The target is a DUF3793 domain-containing protein from Eubacterium sp.

Target sequence: MSEEHVIEYCSPTLAGLKTGNLFSAKYDQSRDIMNRIENLDSMLAKKGVRVIPVKTSKNRVLVYVYRPDFLERDLKVPEALAILRDKGYVCGEDSDYLDQLIRHLQCDKTFPHEIGLFLGYPPSDVRGFMNSPCDGVKCCGYWKVYSDMDSALRTFDRYRRCTEVYREAYKKGRSIVQLAVKTGKKRKRGN

Starting binder: MIFFSDSYFKRFQDLIKKSDNKENLLDAFENYFTKRINSEEFFEQIKSSSSSFKKVASLLKELEEEFGDDYELVLRFIFNFLILLFFF

Predicted complex (target, then binder):
Amino acid sequence: MSEEHVIEYCSPTLAGLKTGNLFSAKYDQSRDIMNRIENLDSMLAKKGVRVIPVKTSKNRVLVYVYRPDFLERDLKVPEALAILRDKGYVCGEDSDYLDQLIRHLQCDKTFPHEIGLFLGYPPSDVRGFMNSPCDGVKCCGYWKVYSDMDSALRTFDRYRRCTEVYREAYKKGRSIVQLAVKTGKKRKRGN
Amino acid sequence: MIFFSDSYFKRFQDLIKKSDNKENLLDAFENYFTKRINSEEFFEQIKSSSSSFKKVASLLKELEEEFGDDYELVLRFIFNFLILLFFF
């Protein structure tokens, strides 16, 4: 796992445009990759970004990079909650939805289609994918679009441009931490 | 307006479901998106991984010609799908 991987996969999340990203990383030794993940998480936590391993298979680890404040906001949307309930999540004010997703990723043999909610995808498109994965798709990019194509295409373009800008800034010597936009409701409000 | 039809995705799925070499295909996409290889090297890595992947390379060429500037978005969707197939 290199900083270039993080830039190519996660720049919209670093920029505060997207709730989260998933990517896979190859490794030779489990301890080494886990130490790299821990170090990146520690550096980005000050910017409101967390980095956690969620599944391993063979010589690859699936890594989730996300903004907890954005995820909390997204999972309060009624349609998102309805999807989580339909998938058997325990829902309530004290529920840890991410912990429940991680258990599904690690323990279940089937892919949790609701994962798009954790990546910042529109709930209507997540439900469309769950109901009819091959039917009614209007376009594809970062996700399969079933509803508002114009809005999705604008979002895809924002993410692509963001990644291009971040790649160039990194080449010029900016660090991942410098590129990560600081967010956090408690810090922003001075409460 | 961008239409990545289900027929292209269906064709891609059909081509890779029979393959034991999904990891090699995933490696080629990863090398491409992390800028370790260029587009020409990407197609060559795919074609050389398996004889069945010659048809995958042809399909990706059709996508490149059809989608032009939006081709990278289509490739990213396919890449995310491959990641999920590897883990699930």
């Amino acid at each position: 796992m290199s900083e270039e991987h993080v830039i190519e996969y996660c720049s919209p999340t670093l920029a505060g445009l997207k709730t989260g990203n998933l990517f896979s990383a190859k490794y030779d030794q489990s301890r080494d990759i886990m130490n790299r993940i821990e170090n990146l998480d520690s550096m980005l936590a000050k910017k409101g970004v967390r980095v956690i391993p969620v599944k391993t298979s063979k010589n690859r680890v699936l890594v989730y990079v996300y903004r907890p404040d954005f995820l909390e906001r997204d999972l309060k949307v009624p349609e998102a909650l309805a999807i989580l309930r339909d998938k058997g999540y325990v829902c309530g004010e004290d529920s840890d939805y991410l912990d429940q997703l991680i258990r599904h990723l690690q323990c279940d043999k089937t892919f949790p289609h609701e994962i798009g909610l954790f990546l910042g995808y529109p709930p209507s498109d997540v439900r469309g994918f769950m109901n009819s994965p091959c039917d009614g798709v209007k376009c594809c990019g970062y996700w399969k679009v079933y509803s508002d194509m114009d809005s999705a295409l604008r979002t895809f373009d924002r993410y692509r441009r963001c990644t291009e800008v971040y790649r160039e800034a990194y080449k010029k010597g900016r660090s991942i931490v410098q590129l990560a936009v600081k967010t956090g409701k408690k810090r922003k409000r001075g409460n | 307006m961008i239409f990545f039809s289900d027929s292209y995705f269906k064709r891609f799925q059909d081509l890779i479901k029979k393959s034991d070499n999904k990891e090699n295909l995933l490696d080629a996409f990863e090398n491409y998106f992390t800028k370790r290889i260029n587009s020409e090297e990407f197609f060559e890595q795919i074609k050389s991984s398996s004889s069945s992947f010659k048809k995958v390379a042809s399909l990706l060429k059709e996508l490149e010609e059809e989608f032009g500037d939006d081709y990278e978005l289509v490739l990213r969707f396919i890449f995310n799908f491959l990641i999920l197939l590897f883990f699930f």

All structures and binding changes here are computed predictions, not measurements.

Might F79Y/F86Y be expected to weaken binding? In the binder's C-terminal helix, F79 rests against target Y9, and F86 against target S57, K58 and R60.

No, predicted binding improves, and this variant becomes the baseline. Y79 keeps its contact, while Y86 lets go of K58 and hydrogen bonds to target N59. Tyrosine plausibly suits this polar patch by adding a hydroxyl while keeping the ring, though either change could be responsible.

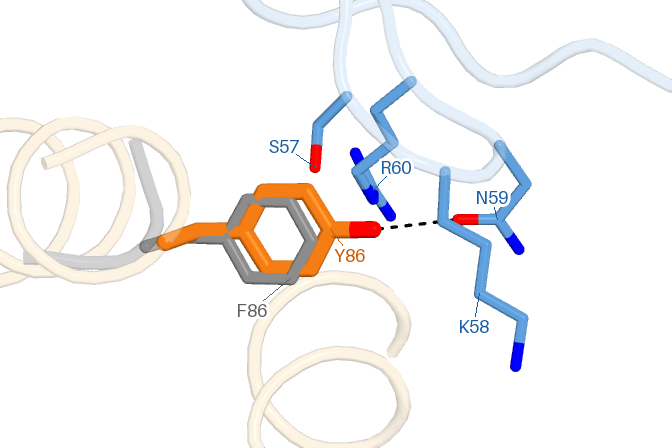
F86Y beside target S57, K58, N59 and R60, with the old side chain gray, the new one orange and target residues blue. Throughout, dashed lines are the polar contacts of just the one model drawn; the description keeps to bonds found in a majority of the models.

Is F3I/Y86R predicted to bind better or worse than the baseline? F3, in the binder's N-terminal loop, grazes target V137 and K138, while Y86 contacts target S57, N59 and R60.

Neither, it comes out about the same, so the baseline stays. I3 remains peripheral. R86 hydrogen bonds to S57 and N59, but its positive charge near R60 may offset that benefit.

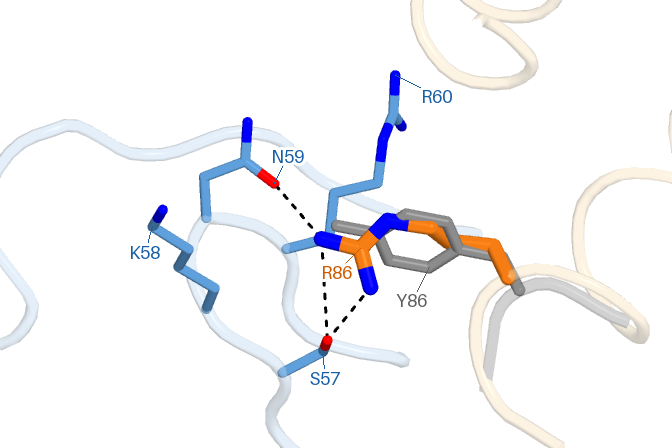
Y86R with target S57, K58, N59 and R60.

Where does L26S/F29M/F87Y fall in the predictions: stronger, weaker or unchanged? In the binder's second helix, L26 leans on target R60 and F29 has no consistent partner. F87, near the C-terminus, sits against target K55, S57, R60, V61 and L62.

Much weaker, and the variant is dropped. The model cannot place it on the target with confidence, so there are no reliable contacts to interpret and no way to single out one change.

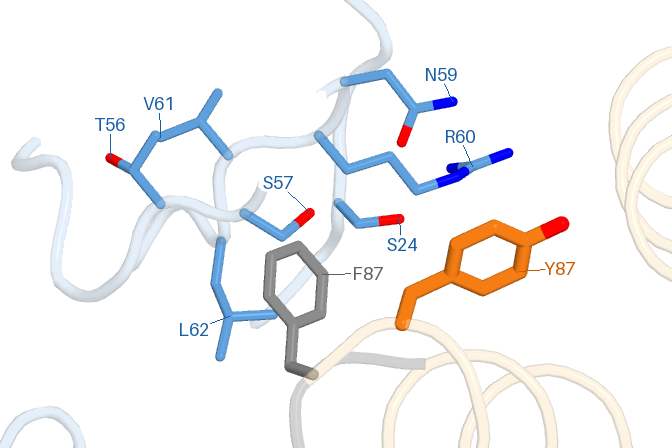
F87Y with target S24, T56, S57, N59, R60, V61 and L62.

Does F33H/K35T outperform the baseline in predicted binding? Binder F33, in the second helix, lies against target E8 and Y9. K35, in the following loop, touches the similarly charged target R167.

No, they perform alike, and the baseline stands. H33 keeps both contacts and adds a hydrogen bond to Y9, while T35 only brushes target K171. Gaining a bond and removing a likely repulsion bring no apparent benefit here.

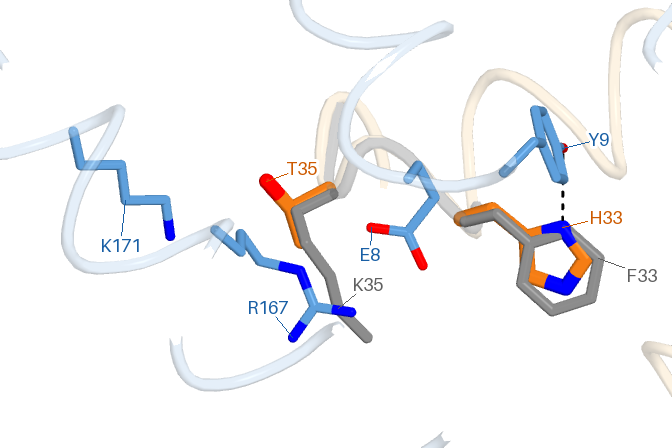
F33H/K35T with target E8, Y9, R167 and K171.

How does F29P/R36Q compare with the baseline in predicted affinity? Binder F29 makes no lasting contact, and the loop residue R36 only skims target S2 and H5.

It falls short and is set aside. Neither new residue engages the target, and binder D6 loses its contact with target C134. Proline lacks the backbone NH that a helix needs, so P29 may disturb the second helix.

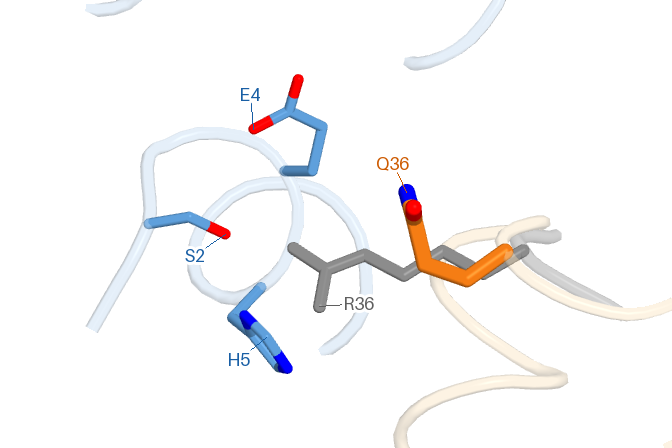
R36Q near target S2, E4 and H5.

Might I2F/F3Y/F88Y be expected to bind more poorly? Binder I2 and F3 have only glancing contacts along target V137 to C140, while the terminal F88 rests on target K55, L105 and P112.

No, binding should be similar, and the baseline is kept. F2 settles against C140 and Y3 against V137. Y88 keeps K55, reaches target K109 to F111 and hydrogen bonds to the L105 backbone. Both ends of the binder seem to tolerate these aromatic replacements.

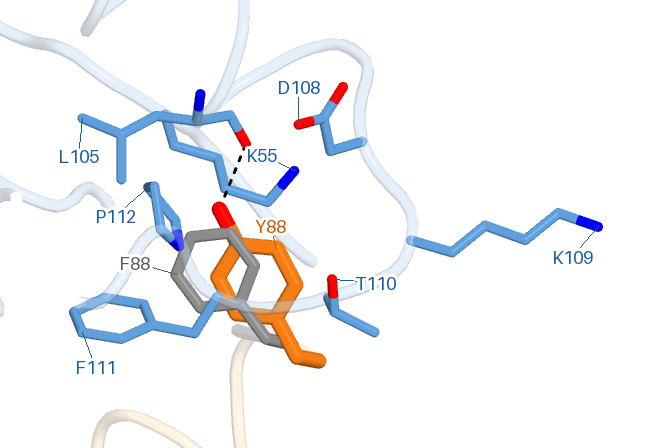
F88Y with target K55, L105 and D108 to P112.

Would K10E/E30D/N80Q raise or lower predicted affinity? K10, in the binder's first helix, has no regular partner. E30, in the second, forms a salt bridge with target R60, and N80, in the C-terminal helix, grazes target Y142.

It raises it, and all three changes join the baseline. D30 keeps the salt bridge, touches target H5 and hydrogen bonds to target Y9. Q80 hydrogen bonds to target Y121, while E10 just reaches target C134. The shorter acid may fit better between Y9 and R60, but its contribution is not isolated.

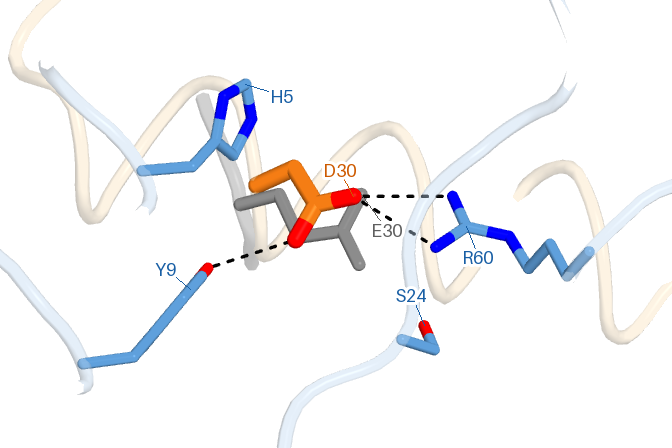
E30D with target H5, Y9, S24 and R60.

Is L26W/D27W a stronger binder, a weaker one or no different in the model? Binder L26 contacts target R60, and its neighbor D27 forms salt bridges with target K26 and R60.

Far weaker, so it is discarded. W26 touches R60 and target S24, but W27 finds no stable partner, and binder I83 loses target F23 and S24. Two bulky rings may crowd the place where both binder helices meet the target's strands.

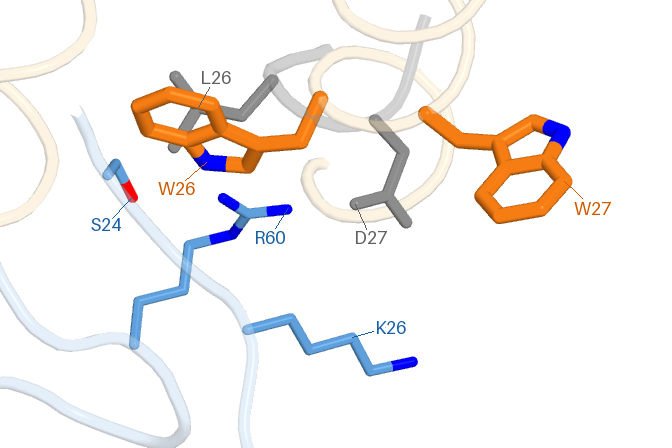
L26W/D27W with target S24, K26 and R60.

Is D27Y/K35E/L84I expected to outperform the baseline? Binder D27 pairs with target K26 and R60, K35 sits near target R167, and L84, in the C-terminal helix, touches target F111.

No, the two come out level, and the baseline remains. Y27 lies against K26 without either salt bridge, E35 gains one with target K171, and I84 retains F111. The salt bridges of D27 look dispensable, although the new pair could be compensating.

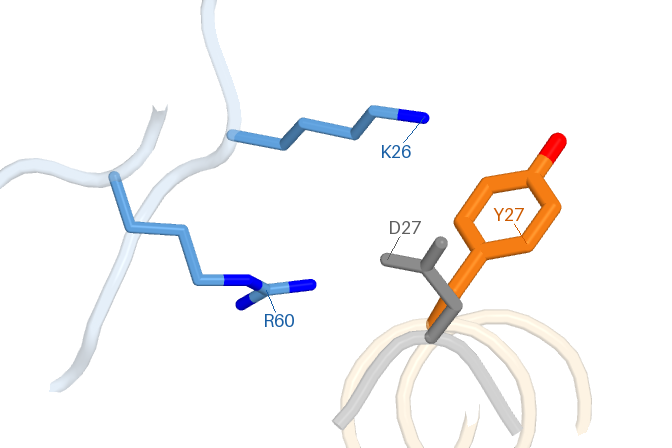
D27Y with target K26 and R60.

How does the modelled affinity of D27N/F87Y compare? Binder D27 still holds its two salt bridges, and F87 nestles among target S24, K55 to S57 and R60 to L62.

It surpasses the baseline and replaces it. N27 hydrogen bonds to R60. Y87 keeps all the phenylalanine's contacts and adds hydrogen bonds to S24 and the backbone of V61 and L62, so the pocket seems to offer polar partners for a hydroxyl. F87Y was also in the unsuccessful L26S/F29M/F87Y, which suggests that the other changes, or the earlier background, caused that result.

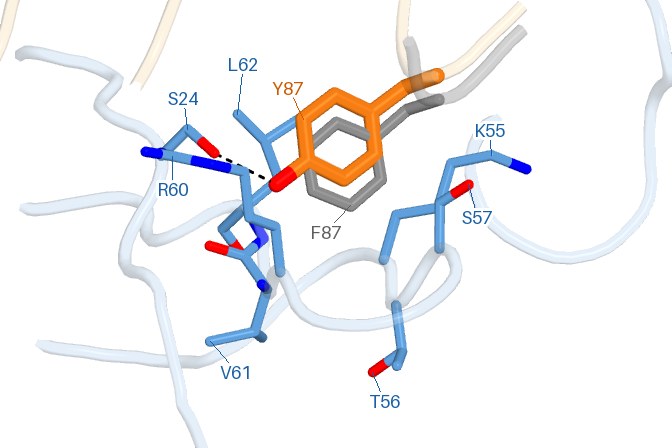
F87Y with target S24, K55, T56, S57, R60, V61 and L62.

Might E23K/Y86H be expected to weaken binding? E23, in the binder's second helix, lightly touches target K26, N59 and R60. Y86 lies against target S57 and R60 and hydrogen bonds to the S57 backbone.

Yes, much poorer binding is expected, and neither change is kept. H86 still contacts both residues, but K23 has no settled partner. Binder N27 loses its bond to R60, and D30 loses target H5 and Y9. Replacing an acid with lysine beside this positive patch may push the second helix out of position.

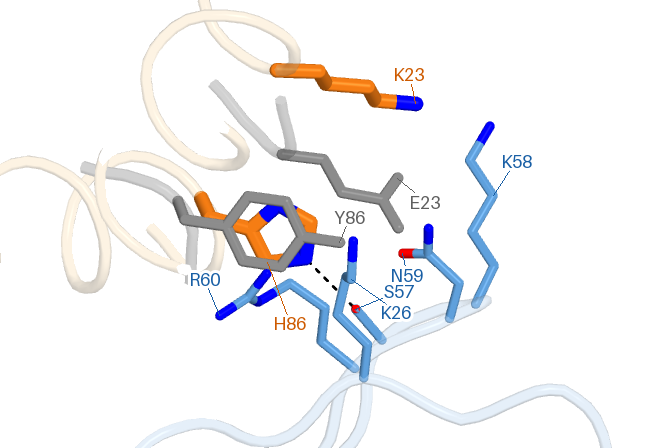
Y86H/E23K with target K26, S57, K58, N59 and R60.

Should F33Y/E72K bind better or worse, according to the model? Binder F33 touches target Y9, and E72, early in the C-terminal helix, just reaches target R167.

Far worse, so the baseline holds. Y33 contacts target E8 and Y9, K72 makes no dependable contact, and binder L73 loses target G141 and F156. Since position 33 tolerated histidine, the charge reversal near R167 is a reasonable suspect, though the tyrosine cannot be cleared.

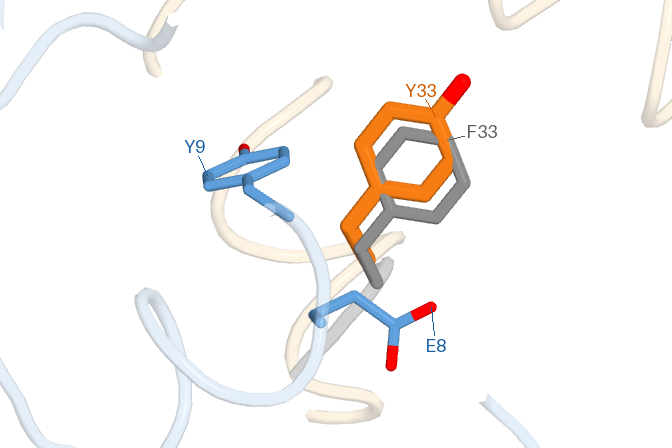
F33Y with target E8 and Y9.

Is the prediction for L73N/L84V stronger, weaker or unchanged? In the binder's C-terminal helix, L73 sits against target G141, Y142 and F156, and L84 against target F111.

Much weaker, and the variant goes no further. N73 retains only F156, V84 loses F111, and the binder shifts on the target, breaking the salt bridge from binder D70 to target R160. Both replacements may be too short to hold the helix in place.

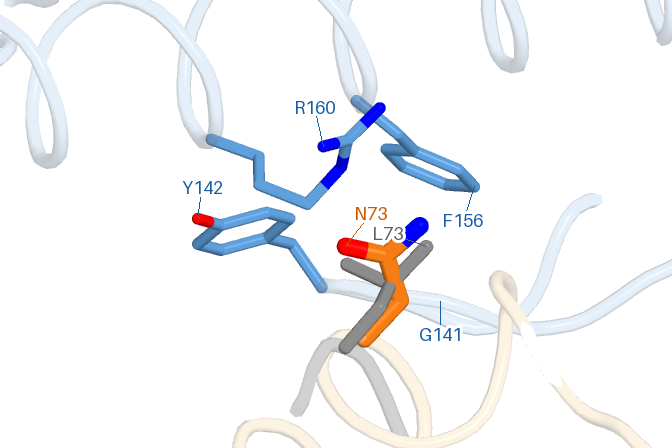
L73N with target G141, Y142, F156 and R160.

Does F9W/D30F beat the baseline in computed binding? F9, in the binder's first helix, grazes target K144, while D30 contacts target H5, Y9 and R60.

No, it underperforms by a wide margin and is dropped. W9 lies against K144. F30 touches H5 and Y9 but gives up the hydrogen bond and salt bridge, and binder T34 loses target E4 and H5. Position 30 probably favors a compact acid, although W9 may share the blame.

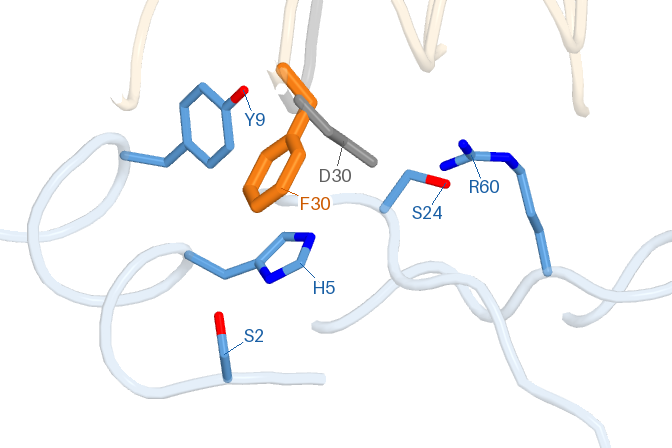
D30F with target S2, H5, Y9, S24 and R60.

How does F3I/L73Q compare in predicted affinity? Binder F3 has no persistent contact in this baseline, and L73 rests on target G141, Y142 and F156.

It comes out ahead, and both changes are kept. I3 meets target M149, and binder F4 gains a backbone hydrogen bond with target C140. Q73 hydrogen bonds to Y142 and lies against target R160, perhaps because glutamine has the reach that asparagine lacked. F3I earlier appeared in a neutral variant, which hints at Q73 as the contributor, but the partner change and background differed.

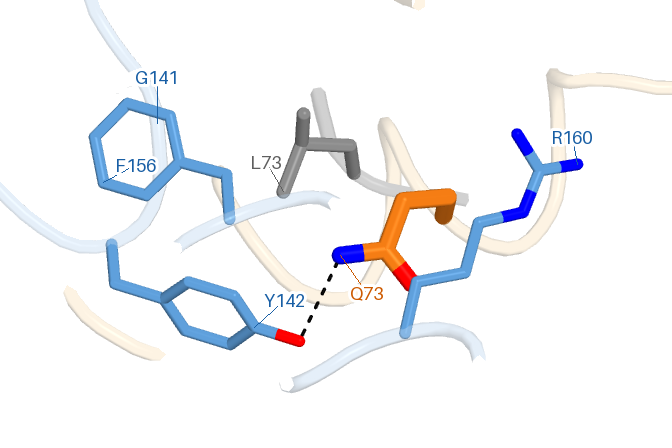
L73Q with target G141, Y142, F156 and R160.

This variant is the best overall, with a confidently modelled interface and far better predicted binding than the start. It carries F3I/K10E/D27N/E30D/L73Q/F79Y/N80Q/F86Y/F87Y.

Final binder: MIIFSDSYFERFQDLIKKSDNKENLLNAFDNYFTKRINSEEFFEQIKSSSSSFKKVASLLKELEEEFGDDYEQVLRFIYQFLILLYYF

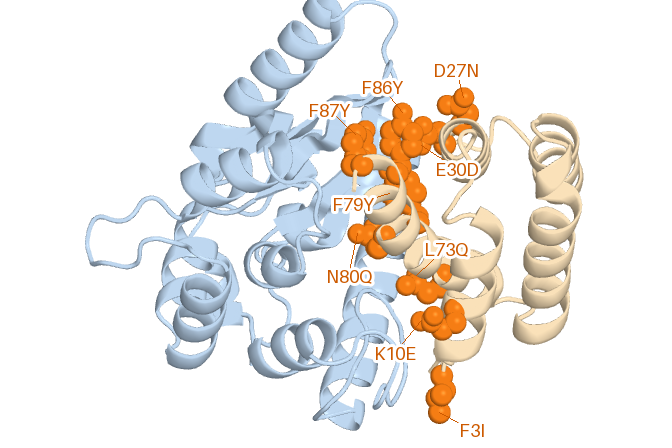
The final complex, with the target pale blue, the binder pale orange and side chains that differ from the start as orange spheres.

The predictions favor a binder whose C-terminal helix combines close packing with hydrogen bonds. That means tyrosine at 87 in the target pocket around S24, V61 and L62, and tyrosines at 79 and 86 against target Y9 and S57. Binder F77 covers target Y142 and F156, with glutamines at 73 and 80 beside Y142. Leucine or isoleucine at 84 meets target F111, and an aromatic residue at 88 meets target K55 and L105.

On the second helix, the predictions favor L26, N27 and D30 around target R60, with the aspartate also bonding to target Y9. The binder's N-terminal residues add hydrophobic contacts with target C140, M149 and L153, and appear more forgiving.

The changes to avoid are lysine at binder positions 23 or 72, which face positive target residues, along with paired tryptophans at 26 and 27, a ring at 30, proline in the second helix, and shortening both 73 and 84. Every variant combined several changes, so these preferences for individual positions remain inferences.